Designing a minibinder for an Arthrobacter OmpR/PhoB-type domain

The target is an OmpR/PhoB-type domain-containing protein from an unclassified Arthrobacter.

Target sequence: MQLAAPTGSPSLSRRAVRYEGSYGSIELRGSTLRINGAPVRLAPAPLAVFGALLEARGAVLTRAHLASILPGVADAHALDMTVSRLRKALPDPRLVATVVKRGYRIPV

Starting binder sequence: SYKDVANVVESFIKEYGSELDEDFLDYLKSSAKAMKKMSNKDIEDMADVIKWTAGDNPEQKEVKEKLLKLIEKKLEKAKANQ

Modelled complex:
């Protein structure tokens, strides 16, 4: 797991996940998110979801998988509402795409 | 009045459900049931999710836009009456 990787815990927060998508250039370093160079602040649950989608590099993650990364979330609708909050915090809500019957992805 | 959003979705399913693809119809049925037990804030979020789940399929665009306009009208009325 990226956030739990053991190679010098402070140095993990300095490593960046970068993704060039259809709706922006995304950089996540620890909990610091930049989109097209601008800082974006996310609450912990939206951040965990977006981080997982970044790690998937455009692949679809199922609603069940995404729900499993949120503590205490047992309801697929609770995940959907977390994604709604994530979209509202992003500079472009199209950064997260809904794939009906499958889940969510960051468009390539 | 926020609960009216769930009622609008249920009525829409009864009247137009046969014009919708099965995946979206199933999602609407699940969502309407869930919204009856949601807070006002969660109903707003759920309505947003319905919008994104509807997508922009050209063959169903007209019927899905009708639904989204009805939801939007009910939400605006509910917000104005808070």
């Amino acid at each position: 797991m990226q956030l739990a990787a053991p190679t010098g815990s402070p140095s993990l927060s300095r490593r960046a996940v970068r993704y060039e998508g259809s709706y922006g250039s995304i950089e996540l370093r620890g909990s610091t998110l930049r989109i097209n160079g601008a800082p974006v602040r996310l609450a912990p649950a939206p951040l965990a979801v977006f981080g997982a989608l970044l790690e998937a590099r455009g692949a679809v993650l199922t609603r069940a998988h995404l729900a499993s990364i949120l503590p205490g979330v047992a309801d697929a609708h609770a995940l959907d509402m977390t994604v709604s909050r994530l979209r509202k915090a992003l500079p472009d809500p199209r950064l997260v795409a809904t794939v009906v019957k499958r889940g969510y992805r960051i468009p390539v | 009045s926020y609960k009216d959003v769930a009622n609008v979705v249920e009525s829409f399913i009864k009247e137009y459900g046969s014009e919708l693809d099965e995946d979206f119809l199933d999602y609407l049925k699940s969502s309407a049931k869930a919204m009856k037990k949601m807070s006002n804030k969660d109903i707003e979020d759920m309505a947003d999710v319905i919008k994104w789940t509807a997508g922009d399929n050209p063959e169903q665009k007209e019927v899905k836009e009708k639904l989204l306009k009805l939801i939007e009208k009910k939400l605006e009325k509910a917000k104005a009456n808070q």

All structures and binding outcomes here are computational predictions, not measurements.

1. What does Y to F at binder position 27 do? The replacement is predicted to be advantageous. Y27, in helix 2, hydrogen bonds to target D80, whereas phenylalanine lacks the hydroxyl and only grazes it. Binder D48 also settles against target S84. The hydrogen bond appears dispensable, and this variant becomes the baseline.

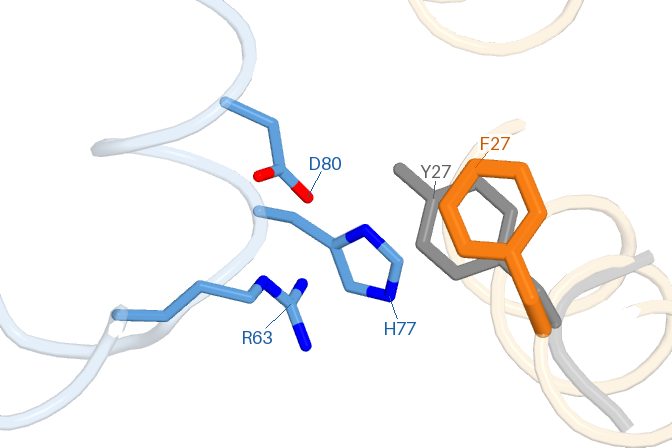
Y to F at position 27, with the old side chain gray, the new one orange, and target R63, H77 and D80 blue. Throughout, dashed lines are the polar contacts of just the one model drawn; some don't hold up in repeat predictions, and the text doesn't count them.

2. How does D to L at position 23 fare? By the model, this variant is far less likely to bind. Both side chains reach from helix 2 to target K101, but binder D48 stops packing against target S84. A negative charge may suit the neighboring lysine better than a hydrocarbon does.

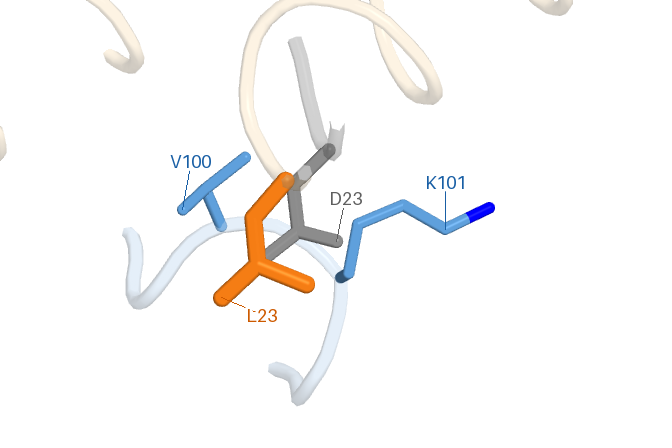
D to L at position 23, beside target V100 and K101.

3. What about D to E at position 23 with F to Y at position 24? The pair is predicted to be very damaging. In helix 2, E23 still meets target K101, while Y24 loses phenylalanine's faint touch on target V100. Binder M46 gains contact with target M81. These small shifts do not explain so large a drop.

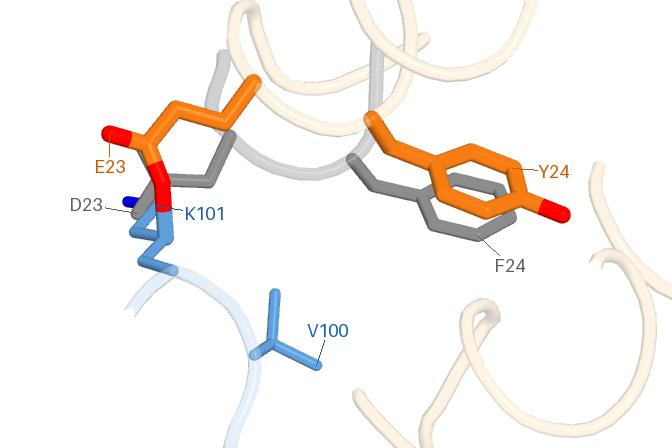
D to E at position 23 and F to Y at position 24, with target V100 and K101.

4. What comes of A to L at position 34 plus W to Y at position 52? Binding becomes much less likely, by the model. In the baseline, A34 in helix 2 touches target H77, and W52 in helix 3 lies across target R87, P93 and R94. The variant cannot be placed reliably. Leucine may crowd its site, or tyrosine may cover too little surface.

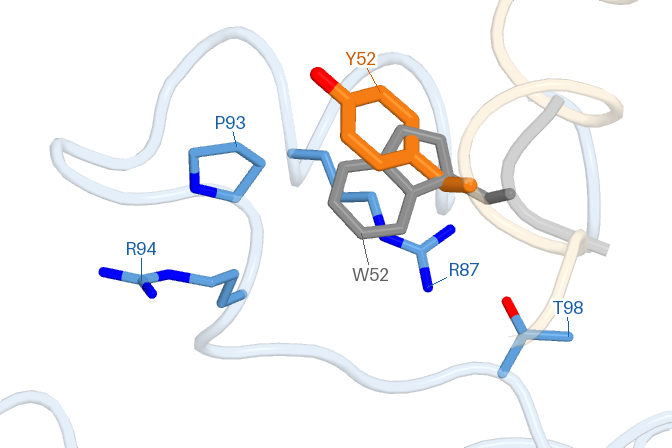
W to Y at position 52, with target R87, P93, R94 and T98.

5. How does D to E at position 23 combine with T to Y at position 53? The combination is predicted to be damaging. E23 keeps the contact with target K101, but Y53 in helix 3 only brushes target V100, where threonine sits snugly. The ring may fit poorly, though either replacement could be responsible.

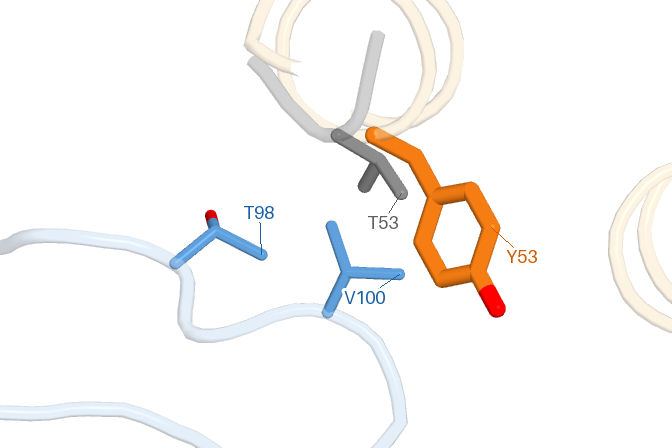
T to Y at position 53, near target T98 and V100.

6. And T to Q at position 53, on its own? This variant is less likely to bind, by the model. Glutamine rests against target T98 instead of V100. Threonine's short, branched side chain probably suits the valine better than a longer one does.

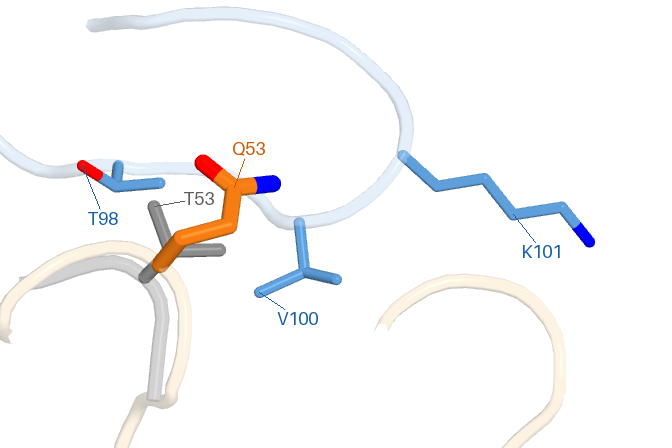
T to Q at position 53, with target T98, V100 and K101.

7. What happens with W to R at position 52? The replacement is predicted to be severely damaging, and the model finds no dependable binding arrangement. Tryptophan spreads a broad ring over target R87, P93 and R94. Arginine gives up that ring and probably brings a positive charge too near the two target arginines.

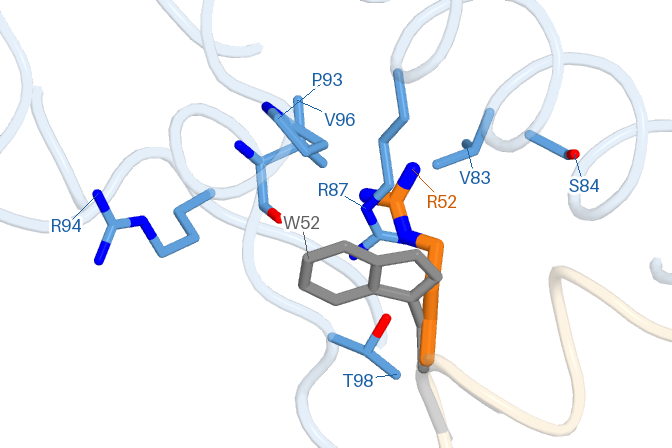
W to R at position 52, overlaid on the earlier design's pose, with target residues including R87, P93 and R94.

8. What follows from F to I at position 24 with D to L at position 45? The model makes binding far less likely and leaves the binder's placement uncertain. F24 only skims target V100, while D45 in helix 3 touches target M81 and forms salt bridges with R85 and K88. Losing those bridges is a plausible cause, though the variant does not isolate it.

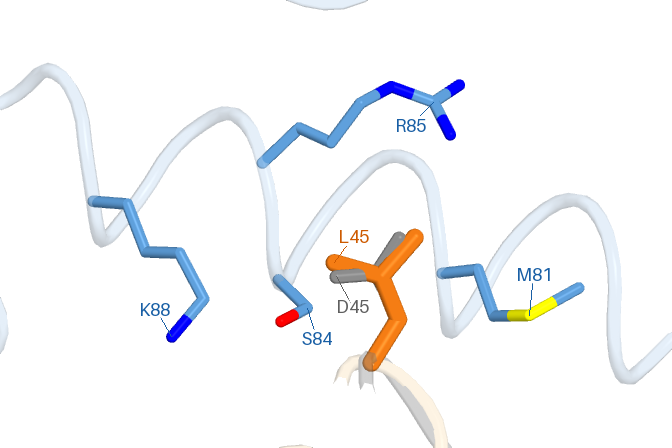
D to L at position 45, with target M81, S84, R85 and K88.

9. What is the effect of D to T at position 56? It is predicted to be damaging. D56 in helix 3 has no lasting target contact, whereas threonine lies against target T98 and V100. Binder D48, however, loses its packing with target S84. The new contacts may not repay that loss or the missing charge.

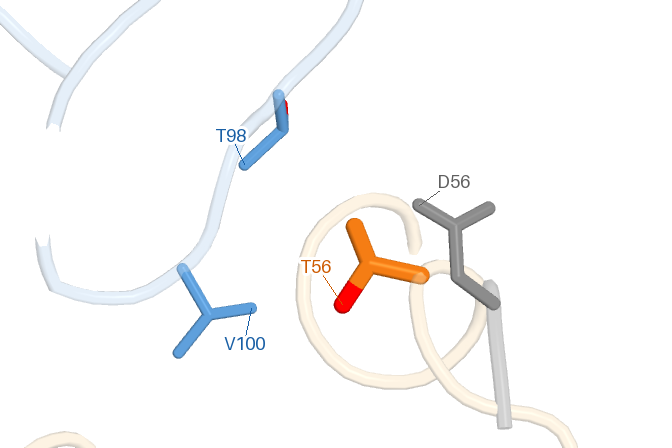
D to T at position 56, beside target T98 and V100.

10. How about S to Y at position 30 with D to N at position 45? This variant is much less likely to bind, by the model, and has no trustworthy pose. S30 in helix 2 hydrogen bonds to target H77, where tyrosine may be too bulky. Neutral asparagine cannot reproduce D45's salt bridges to target R85 and K88. Either change could matter.

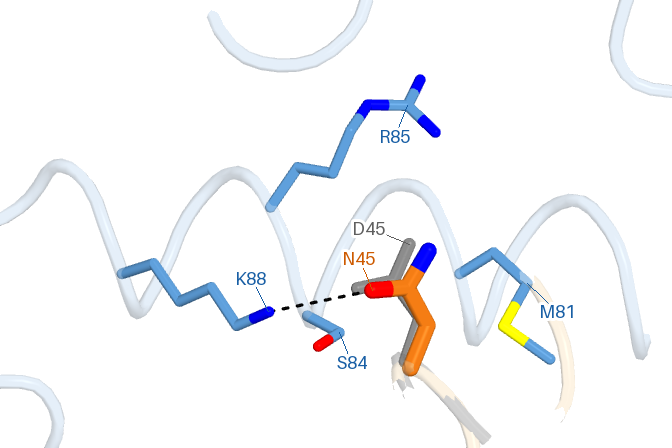
D to N at position 45, with target M81, S84, R85 and K88.

11. What does D to N at position 42 bring? The prediction is that it is highly damaging. This helix 3 position touches target M81 either way. Binder D56 gains contacts with target R87, A97 and T98, while binder D48 no longer packs against target S84. Lost negative charge may contribute, but the contacts leave the size of the penalty unexplained.

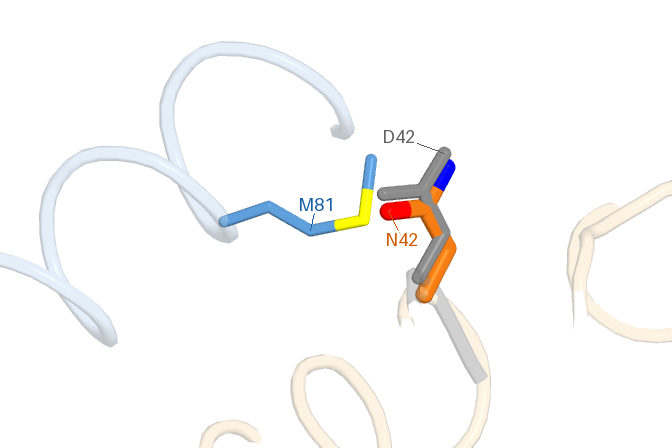
D to N at position 42, next to target M81.

12. What about D to E at both positions 23 and 26? By the model, binding is less likely. In helix 2, E23 adds a salt bridge to target K101, while E26 loses a marginal contact with it. Binder M46 and V49 gain packing against target M81, but binder A34, D48 and T53 lose theirs with target H77, S84 and V100, respectively. The longer acids may shift the overall fit.

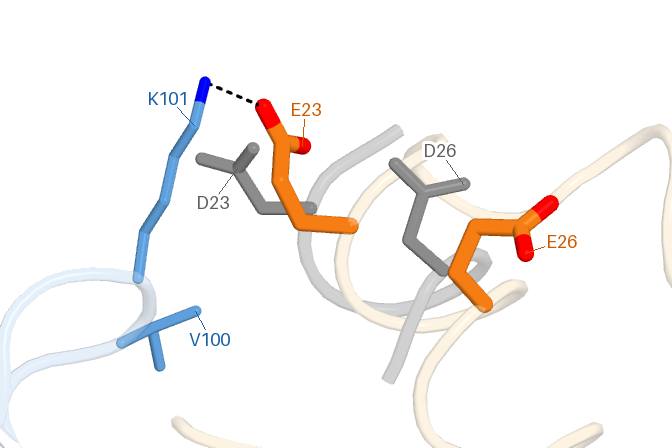
D to E at positions 23 and 26, with target V100 and K101.

13. How do D to G at position 23 and S to F at position 30 fare together? They are predicted to be very damaging, with no clear docking arrangement. Glycine has no side chain to offer target K101 and may loosen helix 2, while phenylalanine lacks the hydroxyl that bonds to target H77. Their effects cannot be separated.

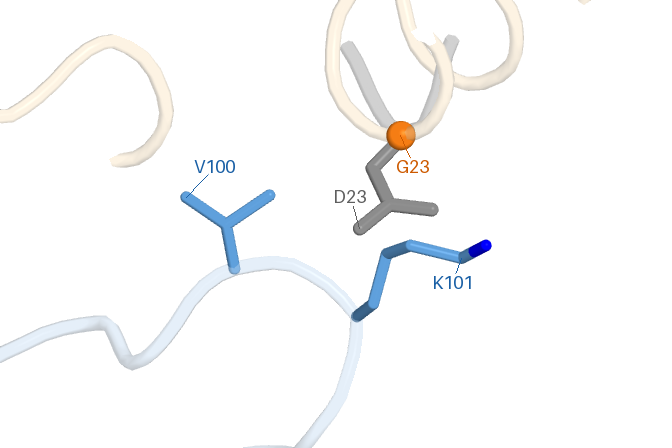
D to G at position 23, near target V100 and K101.

14. What does G to I at position 55 do? This variant is more likely to bind, by the model. Neither residue holds a contact with the target, so isoleucine may act by steadying helix 3. Binder D23 and F27 now meet target V100, and binder M46 meets target M81. In exchange, binder S30 loses its hydrogen bond to target H77, and binder D42 and D48 lose packing with target M81 and S84. I55 joins F27 in the baseline.

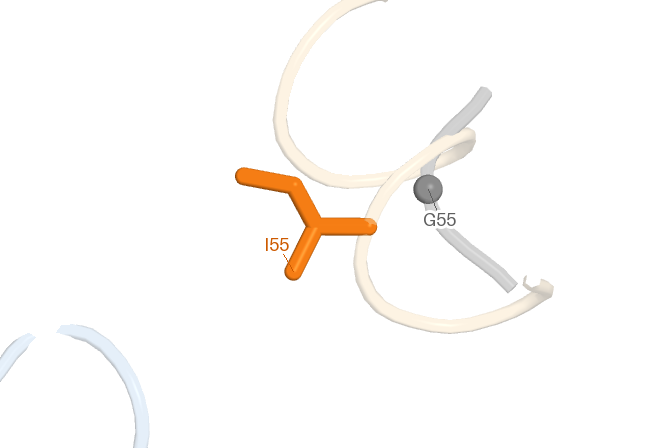
G to I at position 55, with no target residue near enough to draw.

15. What comes of Q to Y at position 60 with K to E at position 74? The pair is predicted to be tolerated, leaving binding about as likely as before. Position 60 is in a loop and 74 in helix 4, and neither engages the target before or after, which probably explains the result. The baseline stays as it is.

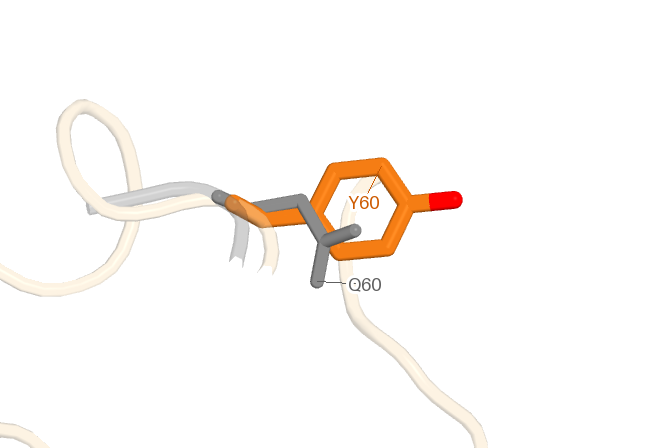
Q to Y at position 60, with no target residue near enough to draw.

16. How does M to Q at position 46 turn out? It is predicted to be damaging. Both residues reach target M81 from helix 3, but binder A34 loses contact with target H77. A polar amide is probably a poorer partner for the target's methionine than another methionine is.

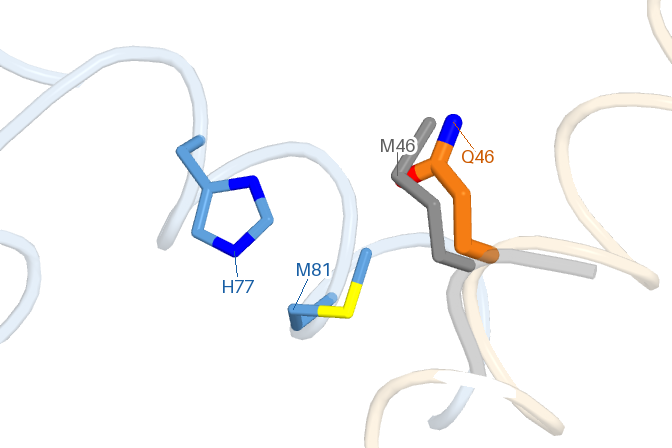
M to Q at position 46, with target H77 and M81.

17. And V to H at position 49? The model finds this variant less likely to bind. V49 in helix 3 sits against target D80, and histidine keeps that contact while also reaching target Y104. Despite the extra reach, a larger, polar ring may fit this spot less well than compact valine.

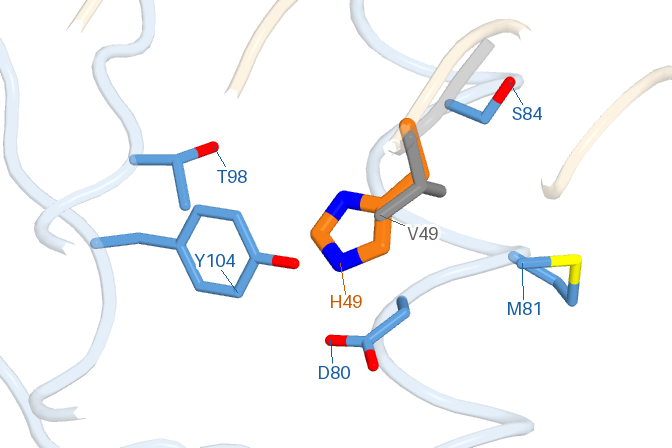
V to H at position 49, with target D80, M81, S84, T98 and Y104.

18. What happens with D to T at position 48? The replacement is predicted to be strongly damaging. D48 in helix 3 hydrogen bonds to target S84, whereas threonine makes only glancing contact with target S84 and K88. Losing both the bond and a negative charge near the lysine is the likely cost.

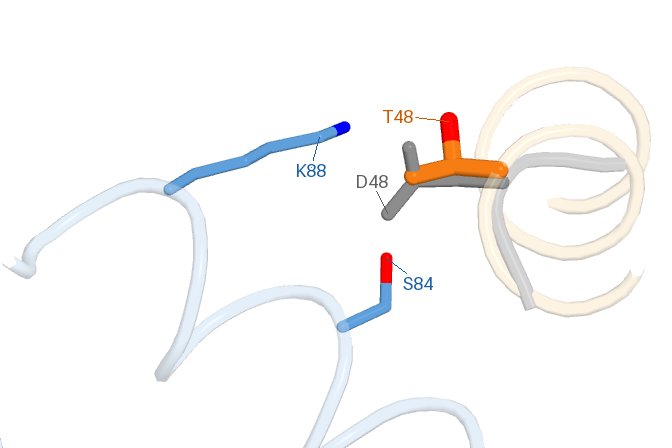
D to T at position 48, beside target S84 and K88.

19. What about S to A at position 31 with K to E at position 41? By the model, this variant is far more likely to bind. A31 in helix 2 lightly touches target H77, where serine has no stable contact. Binder F27 now also leans on that histidine, and binder S30 regains its hydrogen bond to it. Position 41 in helix 3 has no persistent target contact either way, although K41 lies near target K88 in the starting design. Alanine may firm up its helix and glutamate may improve the charge match, but neither is tested alone. Both enter the baseline.

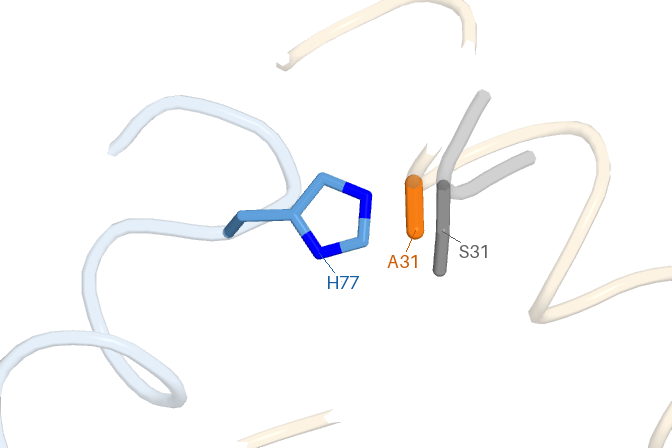
S to A at position 31, beside target H77.

The best design carries Y to F at position 27, S to A at 31, K to E at 41 and G to I at 55. By the model, it is far more likely to bind than the starting design, and its interface is predicted with confidence.

Final binder sequence: SYKDVANVVESFIKEYGSELDEDFLDFLKSAAKAMKKMSNEDIEDMADVIKWTAIDNPEQKEVKEKLLKLIEKKLEKAKANQ

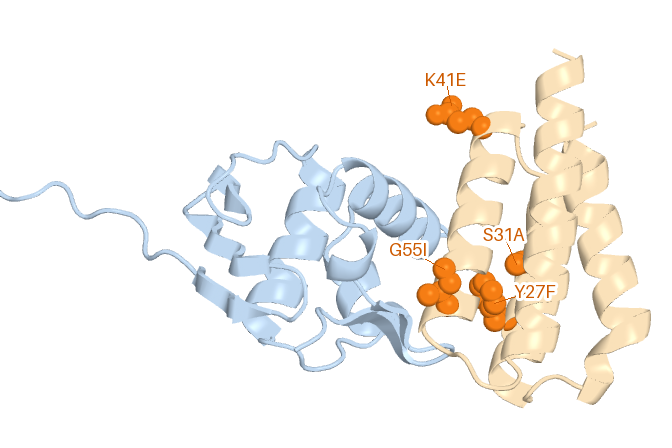
The final complex, with the target pale blue, the binder pale orange, and side chains that differ from the start as orange spheres.

The predictions favor an acidic helix 3 facing the target's basic surface. In the final design, binder D45 pairs with target K88, D48 hydrogen bonds to target S84, and D56 pairs with target R87. Binder D42 is also worth keeping, though its contacts do not show why. On helix 2, short acids at 23 and 26 suit target K101.

For packing, the model favors tryptophan at binder position 52 over target R87, P93 and R94, methionine at 46 against target H77 and M81, compact valine at 49 against target D80, and threonine at 53 against target T98 and V100. Binder F27 and the small, hydrogen-bonding S30 suit target H77, and isoleucine is preferred to glycine at 55, away from direct contact.

The predictions argue against neutralizing the binder's interface acids, putting a positive charge at 52, making 46 polar, or enlarging 49 and 53. An added contact does not by itself make predicted binding more likely.